Mutating a nanobody against an L,D-TPase domain protein

The target is an L,D-TPase catalytic domain-containing protein from Actinomycetota.

Target sequence: MLALQQQLGATGYWCGEPDGGFGHLTQQAVWAVQKAHGLVRDGIAGPATQAAIETGYRPAPVAGGDHVEVHLGPQLLLVVRGGATTMVLNTSTGNEEPYEFRGEEYTAQTPTGDYVVGFMDSVGTAGDGWREGELGELYRPMFYDGNYAVHGSGSIPPWPASHGCARISTAAMDMFWSEGLLGMGGRVVVV

Starting nanobody, numbered sequentially rather than by an antibody scheme: QVQLQESGGGLVQAGGSLRLSCAASGSISSDAIITWYRQAPGKQREWVATMFSDGTINYASSVEGRFTLSRDNAKNTVYLQMNSLKPEDTAVYYCNLGQFMRSYWGQGTQVTVSS

The two are predicted to dock like this:
């Protein structure tokens, strides 16, 4: 298990600190590898997944420079530096299903585009990092298009499950804040 | 559905002032996030200022102390007062409104600051 976690990290599939236990962050990284390779998204590091990790492959970015990319098709979030993918995260975006809010019908879309972070909340509604939003809680969000954000969540399945935001693990979101991987004025490309 | 219309742009000499307006065709929610962006030709869009639902306002460091964001709920209008304008403030200014998992953009208003 420790060797798997070290290989994931070395190839850009962030799983936190290698601890030797298969936990939430290791599953997130395994899903990200499986998505990048078009494998079955079972979250299990079987022989095909282990072979995929050993390739060192990371999806190519669509834009140059330093930014974050959200890839809607595979449901992946890329950290891009110098025009190269340096980190790949599992993400879950809008599921494109209808929902009702305050008597109006909406569609859970994540609009494609080239955006800039205009608002961030590190503190949250009660000071614990969780911002109470209209449709649920957002962990330390960075908003790039009105109420659309990259944010931490307790639930990041390998398929689209949000109302439109891009979810990542709370630990990954803390890393984004602490390492400055995204911030005020930071670029977010959604494809 | 809400539509946004920016106005108040134009040509002004350095050191001058302009007030931009962003008029909404419908009610602006008390929970809305209102953001101004600007974009000069050939450059990346730049964040200018954000007003939050609790009335807190954050400004980009390049405009802090010179720009003031305000809101008139009775008129469904947001204002950006721009003082001590500099040539580097030349751009198209965009108003963005985020409410109820919807994002609305105006078409922009041109601000040109002559040296």
């Amino acid at each position: 298990m420790l060797a798997l976690q070290q290989q994931l990290g070395a190839t850009g599939y962030w799983c936190g600190e290698p601890d030797g236990g298969f936990g939430h962050l290791t599953q997130q990284a395994v899903w990200a590898v499986q998505k990048a390779h078009g494998l079955v998204r079972d979250g299990i590091a079987g022989p095909a997944t282990q072979a995929a990790i050993e390739t060192g492959y990371r999806p190519a970015p669509v834009a140059g420079g330093d930014h974050v990319e959200v890839h809607l098709g595979p449901q992946l979030l890329l950290v891009v530096r110098g025009g190269a993918t340096t980190m790949v995260l599992n993400t879950s975006t809008g599921n494109e299903e209808p929902y009702e809010f305050r008597g109006e019908e909406y569609t859970a879309q994540t609009p494609t585009g080239d955006y800039v972070v205009g608002f961030m909340d590190s503190v949250g509604t009660a000071g614990d990092g969780w911002r109470e939003g209209e449709l649920g809680e957002l962990y330390r969000p960075m908003f790039y298009d009105g109420n659309y954000a990259v944010h931490g969540s307790g639930s990041i399945p390998p398929w689209p499950a949000s109302h439109g935001c891009a979810r990542i693990s709370t630990a990954a979101m803390d890393m984004f804040w602490s390492e400055g991987l995204l911030g005020m004025g930071g670029r977010v490309v959604v494809v | 559905q809400v539509q946004l219309q920016e106005s108040g742009g134009g040509l002004v000499q350095a050191g001058g002032s302009l007030r931009l307006s962003c008029a909404a065709s419908g009610s602006i929610s008390s929970d809305a996030i209102i953001t101004w962006y600007r974009q000069a030709p050939g450059k990346q869009r730049e964040w200018v200022a954000t007003m939050f639902s609790d009335g807190t306002i954050n400004y980009a460091s390049s405009v802090e102390g010179r720009f003031t964001l305000s809101r008139d709920n009775a008129k469904n209008t947001v204002y950006l007062q721009m003082n001590s304008l500099k040539p580097e403030d030349t751009a198209v200014y965009y108003c963005n409104l985020g409410q109820f998992m919807r994002s609305y953009w105006g078409q922009g208003t041109q601000v040109t600051v002559s040296s």

Every structure and outcome here is a computer model's prediction of the interface, not a laboratory measurement.

Problem: What does F52L/G98F, in CDR2 and CDR3, do to the starting binder?

Solution: The modelled interface deteriorates, and the binder can no longer be placed reliably. Originally, Phe52 rests against target Phe119, while Gly98 grazes target Gly146 and Asn147. A ring may not fit where glycine was, but the two mutations cannot be judged separately.

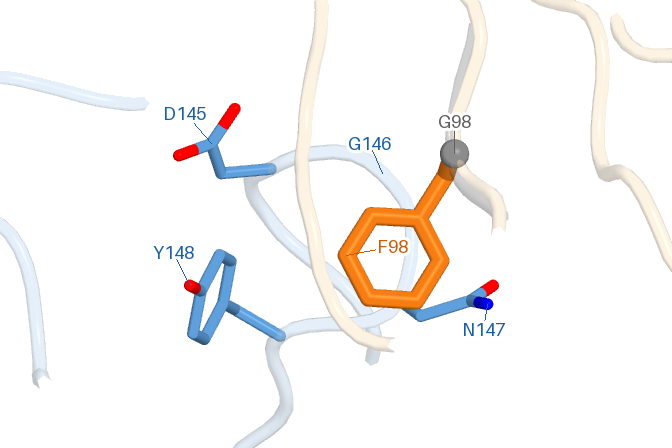
G98F overlaid on the earlier pose, with the old residue gray, the new one orange and target Asp145, Gly146, Asn147 and Tyr148 blue. Throughout, dashed lines are the polar contacts of just the one model drawn; the discussion ignores those that don't recur across predictions.

Problem: How does F100L/R102I fare in CDR3?

Solution: It makes the modelled interface worse, with no dependable pose. Binder Phe100 normally lies against target Phe101, Arg102 and Tyr106. The binder's own Arg102 also touches that tyrosine and hydrogen-bonds to the backbone of target Glu105. Two aliphatic side chains probably replace this aromatic and polar chemistry poorly.

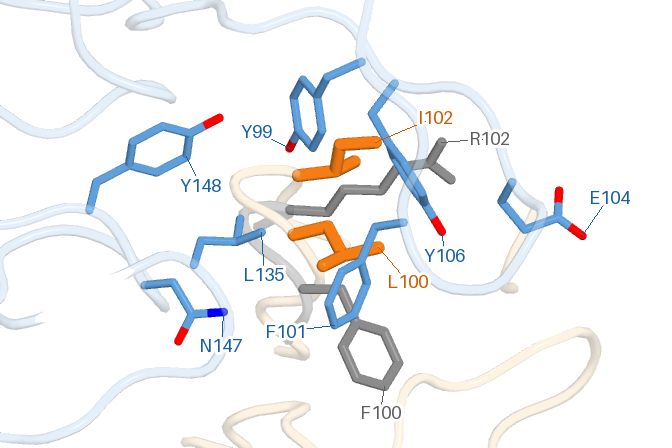
F100L/R102I, shown with target Phe101, Glu104 and Tyr106.

Problem: What happens with S103Q, near the end of CDR3?

Solution: The modelled interface deteriorates. Ser103 hydrogen-bonds to target Asp145 and nestles against both it and Tyr148. Glutamine can form hydrogen bonds too, but may be too long here, and the pose becomes uncertain.

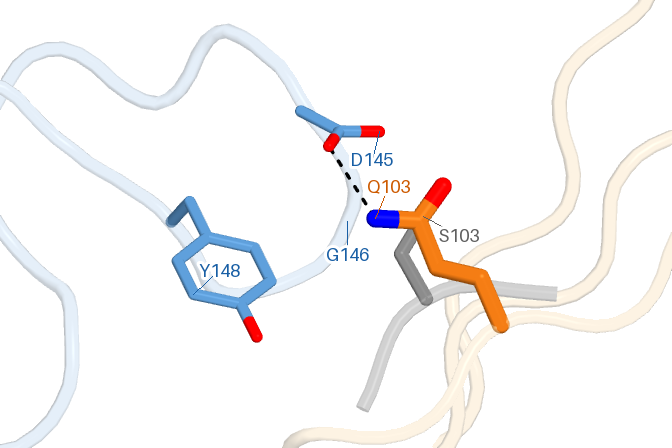
S103Q beside target Asp145, Gly146 and Tyr148.

Problem: And with the shorter amide, S103N?

Solution: Again the modelled interface deteriorates, and no clear pose emerges. The spot beside target Asp145 and Tyr148 seems to call for serine's small size as well as its polarity.

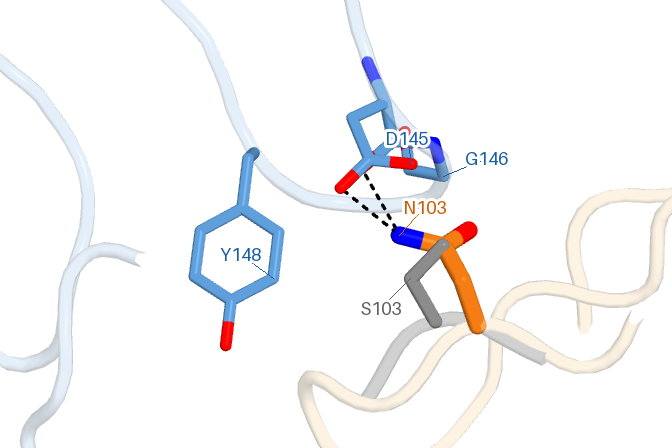
S103N beside target Asp145, Gly146 and Tyr148.

Problem: What comes of adding two rings to CDR3 with Q99Y/S103H?

Solution: The result is a poorer modelled interface and an unresolved pose. Gln99 only brushes target Asn147, whereas Ser103 bonds to target Asp145. Losing the serine could be explanation enough, though the new tyrosine may contribute.

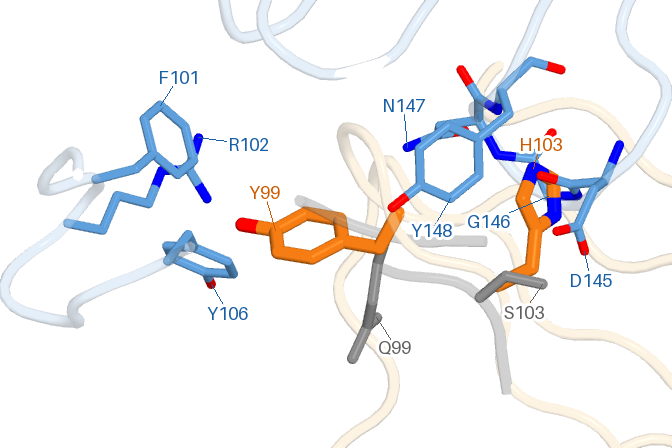
Q99Y/S103H overlaid on the earlier pose, with target Phe101, Asp145, Asn147 and Tyr148.

Problem: How does the binder respond to S29F/I33T/G98R, spanning CDR1 and CDR3?

Solution: Its modelled interface deteriorates, so the starting sequence remains the working design. Beforehand, Ser29 has no steady partner, Ile33 leans on target Phe119, and Gly98 skims target Gly146 and Asn147. Reduced hydrophobic contact or crowding by arginine could be responsible, but there is no trustworthy pose to check.

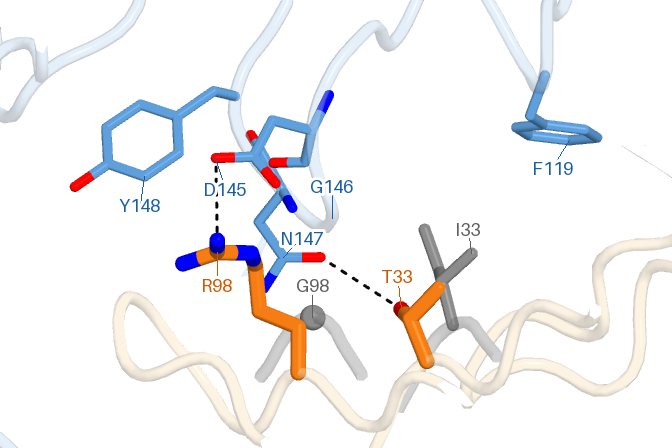
I33T and G98R, with target Phe119, Gly146 and Asn147.

Problem: What does I33R do on its own in CDR1?

Solution: The modelled interface improves greatly, and this becomes the working design. Arg33 keeps isoleucine's contact with target Phe119 and adds a hydrogen bond to target Asn147, despite the like charge of target Arg131 nearby. Binder Phe100 gains contacts with target Tyr99 and Leu135 and a backbone hydrogen bond to Asn147, while binder Met101 leaves Leu135. Arginine's long stem and polar tip appear to suit this version of the interface, perhaps partly by helping CDR3 settle.

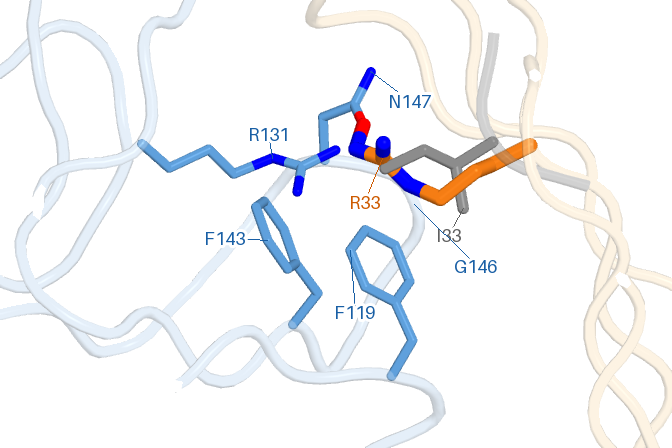
I33R among target Phe119, Arg131, Phe143 and Asn147.

Problem: With Arg33 in place, what is the effect of F100Y/R102L in CDR3?

Solution: The modelled interface deteriorates sharply, leaving no reliable pose. In the working design, Phe100 sits among target Tyr99, Phe101, Tyr106, Glu134 and Leu135. Binder Arg102 forms a salt bridge with target Glu104 and a hydrogen bond to the Glu105 backbone. Leucine's side chain can make neither, although either mutation may share in the loss.

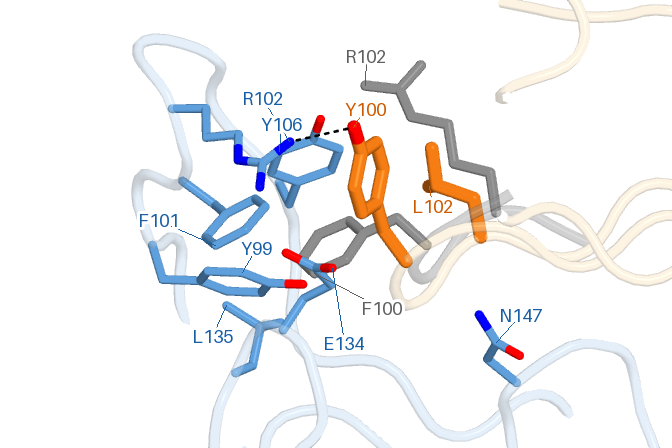
F100Y/R102L, with target Tyr99, Phe101, Tyr106 and Leu135.

Problem: What about N58L/F100Y, in CDR2 and CDR3?

Solution: A large deterioration of the modelled interface follows. Leu58 reaches target Phe119, where Asn58 had no steady contact, and binder Met101 picks up target Gly164. Tyr100 keeps the backbone bond to target Asn147 but loses phenylalanine's contacts with target Tyr99 and Leu135. The extra hydroxyl may be awkward in this setting, though its effect is not isolated.

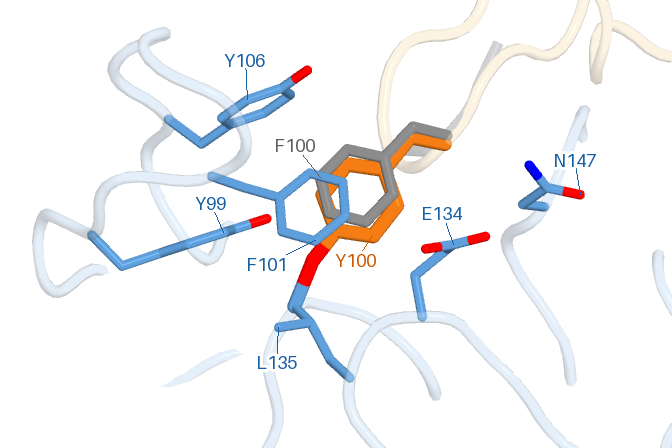
F100Y, with target Tyr99, Phe101, Tyr106 and Leu135.

Problem: Where does R33Y/F100M/R102G, in CDR1 and CDR3, lead?

Solution: It leads to a much worse modelled interface, with the binder's position unsettled. Gone are the Arg33 side chain that bonds to target Asn147, the Phe100 ring among the target's aromatics, and the arginine that pairs with target Glu104. Any of these losses could matter.

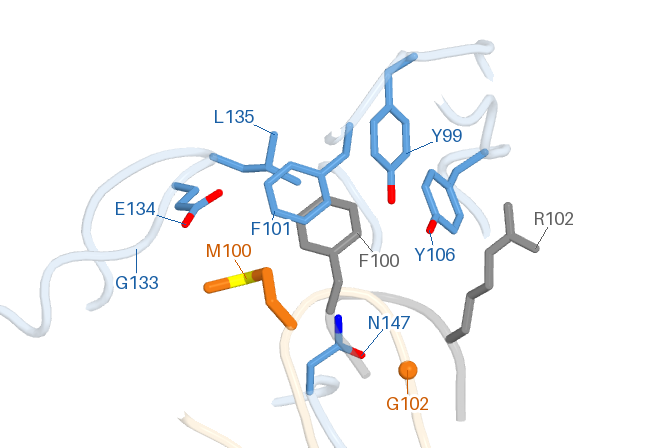
F100M and R102G, with target Tyr99, Phe101, Tyr106 and Asn147.

Problem: How does F52V/N58L/F100Y, in CDR2 and CDR3, turn out?

Solution: The modelled interface improves markedly, and all three mutations enter the working design. Val52 retains the contact with target Phe119, and Leu58 joins it. Tyr100 lies against target Phe101 and Arg102, a narrower footprint than phenylalanine had. Binder Met101 moves from target Tyr148 to Leu135, binder Ser103 gains a bond to the target Gly146 backbone, and binder Arg102 releases target Glu104 and Glu105.

Only F52V separates this design from N58L/F100Y, so valine makes the difference in this combination. A smaller residue may let positions 52 and 58 share target Phe119 more comfortably.

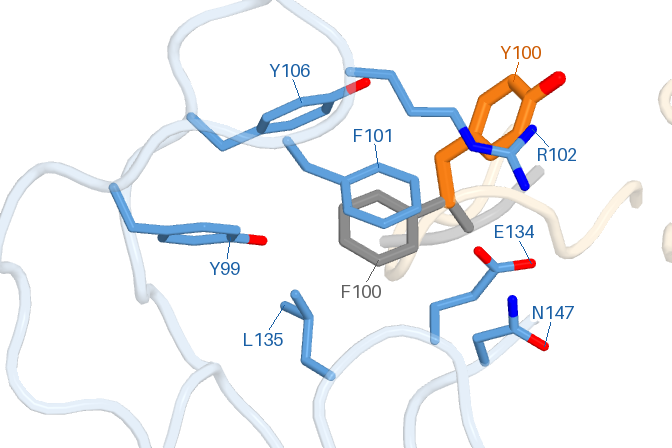
F100Y, with target Phe101, Arg102, Tyr106 and Glu134.

Problem: What does R102L alone now do in the binder's CDR3?

Solution: The modelled interface deteriorates severely, and no convincing pose remains. Binder Arg102 lies along target Tyr106 and shares a backbone-to-backbone hydrogen bond with target Asn147. Leucine could in principle do both, so the contacts do not fully explain the result. Arginine's reach or charge seems to matter even without the salt bridge.

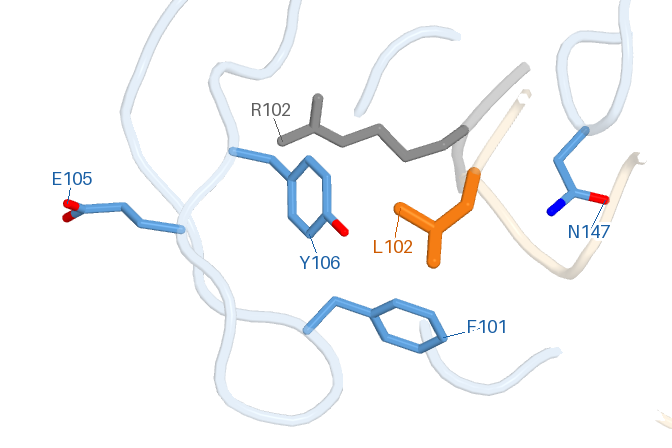
R102L near target Phe101, Glu105, Tyr106 and Asn147.

Problem: What follows from R33I/M101G, in CDR1 and CDR3?

Solution: The modelled interface improves, and both mutations are kept. Ile33 still touches target Phe119 and Phe143. It gives up arginine's hydrogen bonds to target Gly146 and Asn147 but removes the like charge near Arg131. Gly101 trades methionine's contact with target Leu135 for a backbone bond to Asn147. The backbones of binder Gly98 and Gln99 now bond to Asn147 too, and binder Ser29 bonds to target Glu134. Glycine's flexibility may let the loop take over arginine's polar role, but neither mutation is tested alone here.

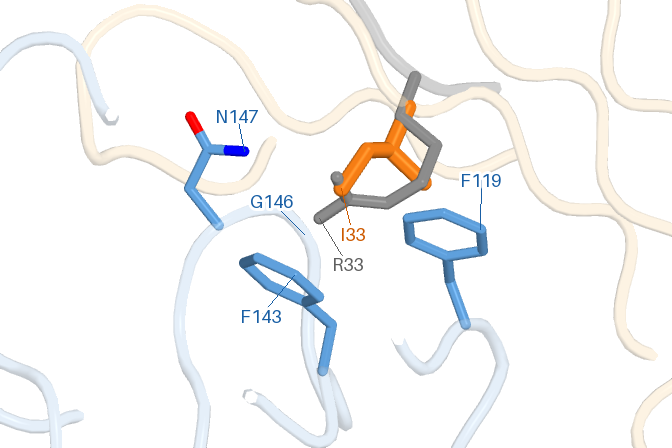
R33I beside target Phe119, Phe143, Gly146 and Asn147.

Problem: G101A/S103T adds two methyl groups to CDR3, with what result?

Solution: The modelled interface deteriorates, so the working design stands. Ala101 touches target Phe101, Tyr106 and Leu135, and its backbone bonds to Glu134 instead of Asn147. Thr103 stays against target Asp145 and Tyr148 but replaces serine's hydrogen bonds with ones to the Asp145 and Asn147 backbones. Binder Asn96, Tyr100 and Trp105 gain contacts, while Ser29, Gly98 and Gln99 lose their recently acquired bonds. The added packing apparently does not repay disturbing the loop around target Asn147.

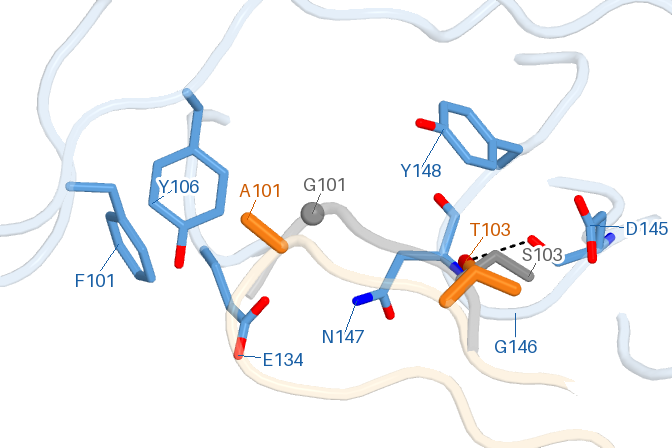
G101A/S103T, with target Phe101, Tyr106, Glu134, Asp145 and Asn147.

Problem: What does D31F/T50N/L58Y do in CDR1 and CDR2?

Solution: The modelled interface deteriorates greatly, and the mutations are dropped. Replacing Asp31 removes a like charge near target Glu134, but the pose shifts and none of the new residues finds a steady partner. Thr50's bond to the target Gly118 backbone disappears, as do the contacts of Thr50 and Leu58 with target Phe119 and of binder Arg45 with target Val116. Disruption around Phe119 is a plausible cause, though no single mutation can be blamed.

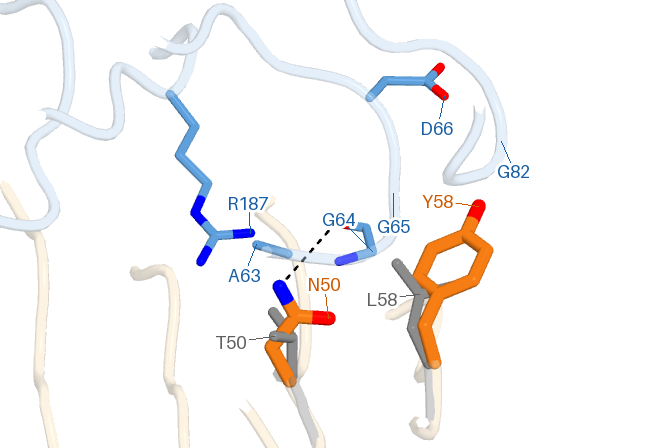
T50N and L58Y with the old binder overlaid on the new pose, showing target Ala63, Gly64, Gly65, Asp66, Gly82 and Arg187.

The best design overall carries F52V/N58L/F100Y/M101G, with position 33 back at isoleucine. Its interface is confidently predicted and far better than the starting one.

Final sequence: QVQLQESGGGLVQAGGSLRLSCAASGSISSDAIITWYRQAPGKQREWVATMVSDGTILYASSVEGRFTLSRDNAKNTVYLQMNSLKPEDTAVYYCNLGQYGRSYWGQGTQVTVSS

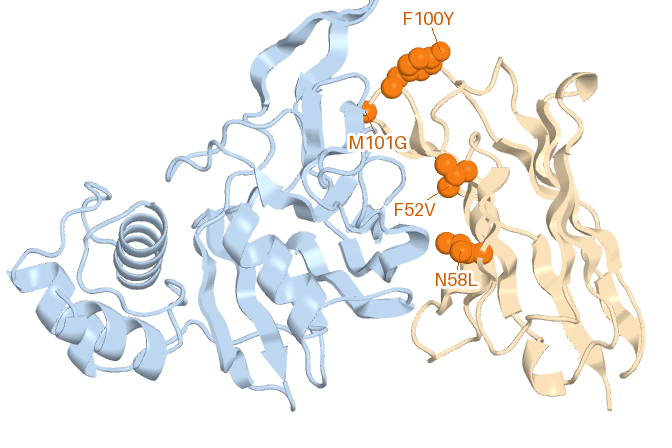
The whole final complex, with the target pale blue, the binder pale orange and side chains that differ from the start as orange spheres.

Against this target, the predictions favor modestly sized, mostly hydrophobic side chains around target Phe119, supplied by binder Ile33, Thr50, Val52 and Leu58, with Thr50 also bonding to the target Gly118 backbone. In CDR3 they favor glycines at 98 and 101 in a loop whose backbone bonds to target Asn147, an aromatic ring at 100 against target Phe101, arginine at 102 along target Tyr106, and a small serine at 103 beside target Asp145. The framework contributes too, although it was never varied: binder Tyr37 and Arg45 meet target Val116, Gln44 meets target Asp114 and Arg187, Trp47 meets target Gly118 and Met184, and Trp105 bonds to target Asp145.

The predictions disfavor enlarging binder Ser103 or replacing binder Arg102 with leucine. Bulky residues at 98 and nonaromatic ones at 100 also look unpromising, though they appear only alongside other mutations. Above all, the predictions favor judging residues together, since the preferred side chain at 33 and the value of N58L/F100Y are both tied to what the rest of the binder carries.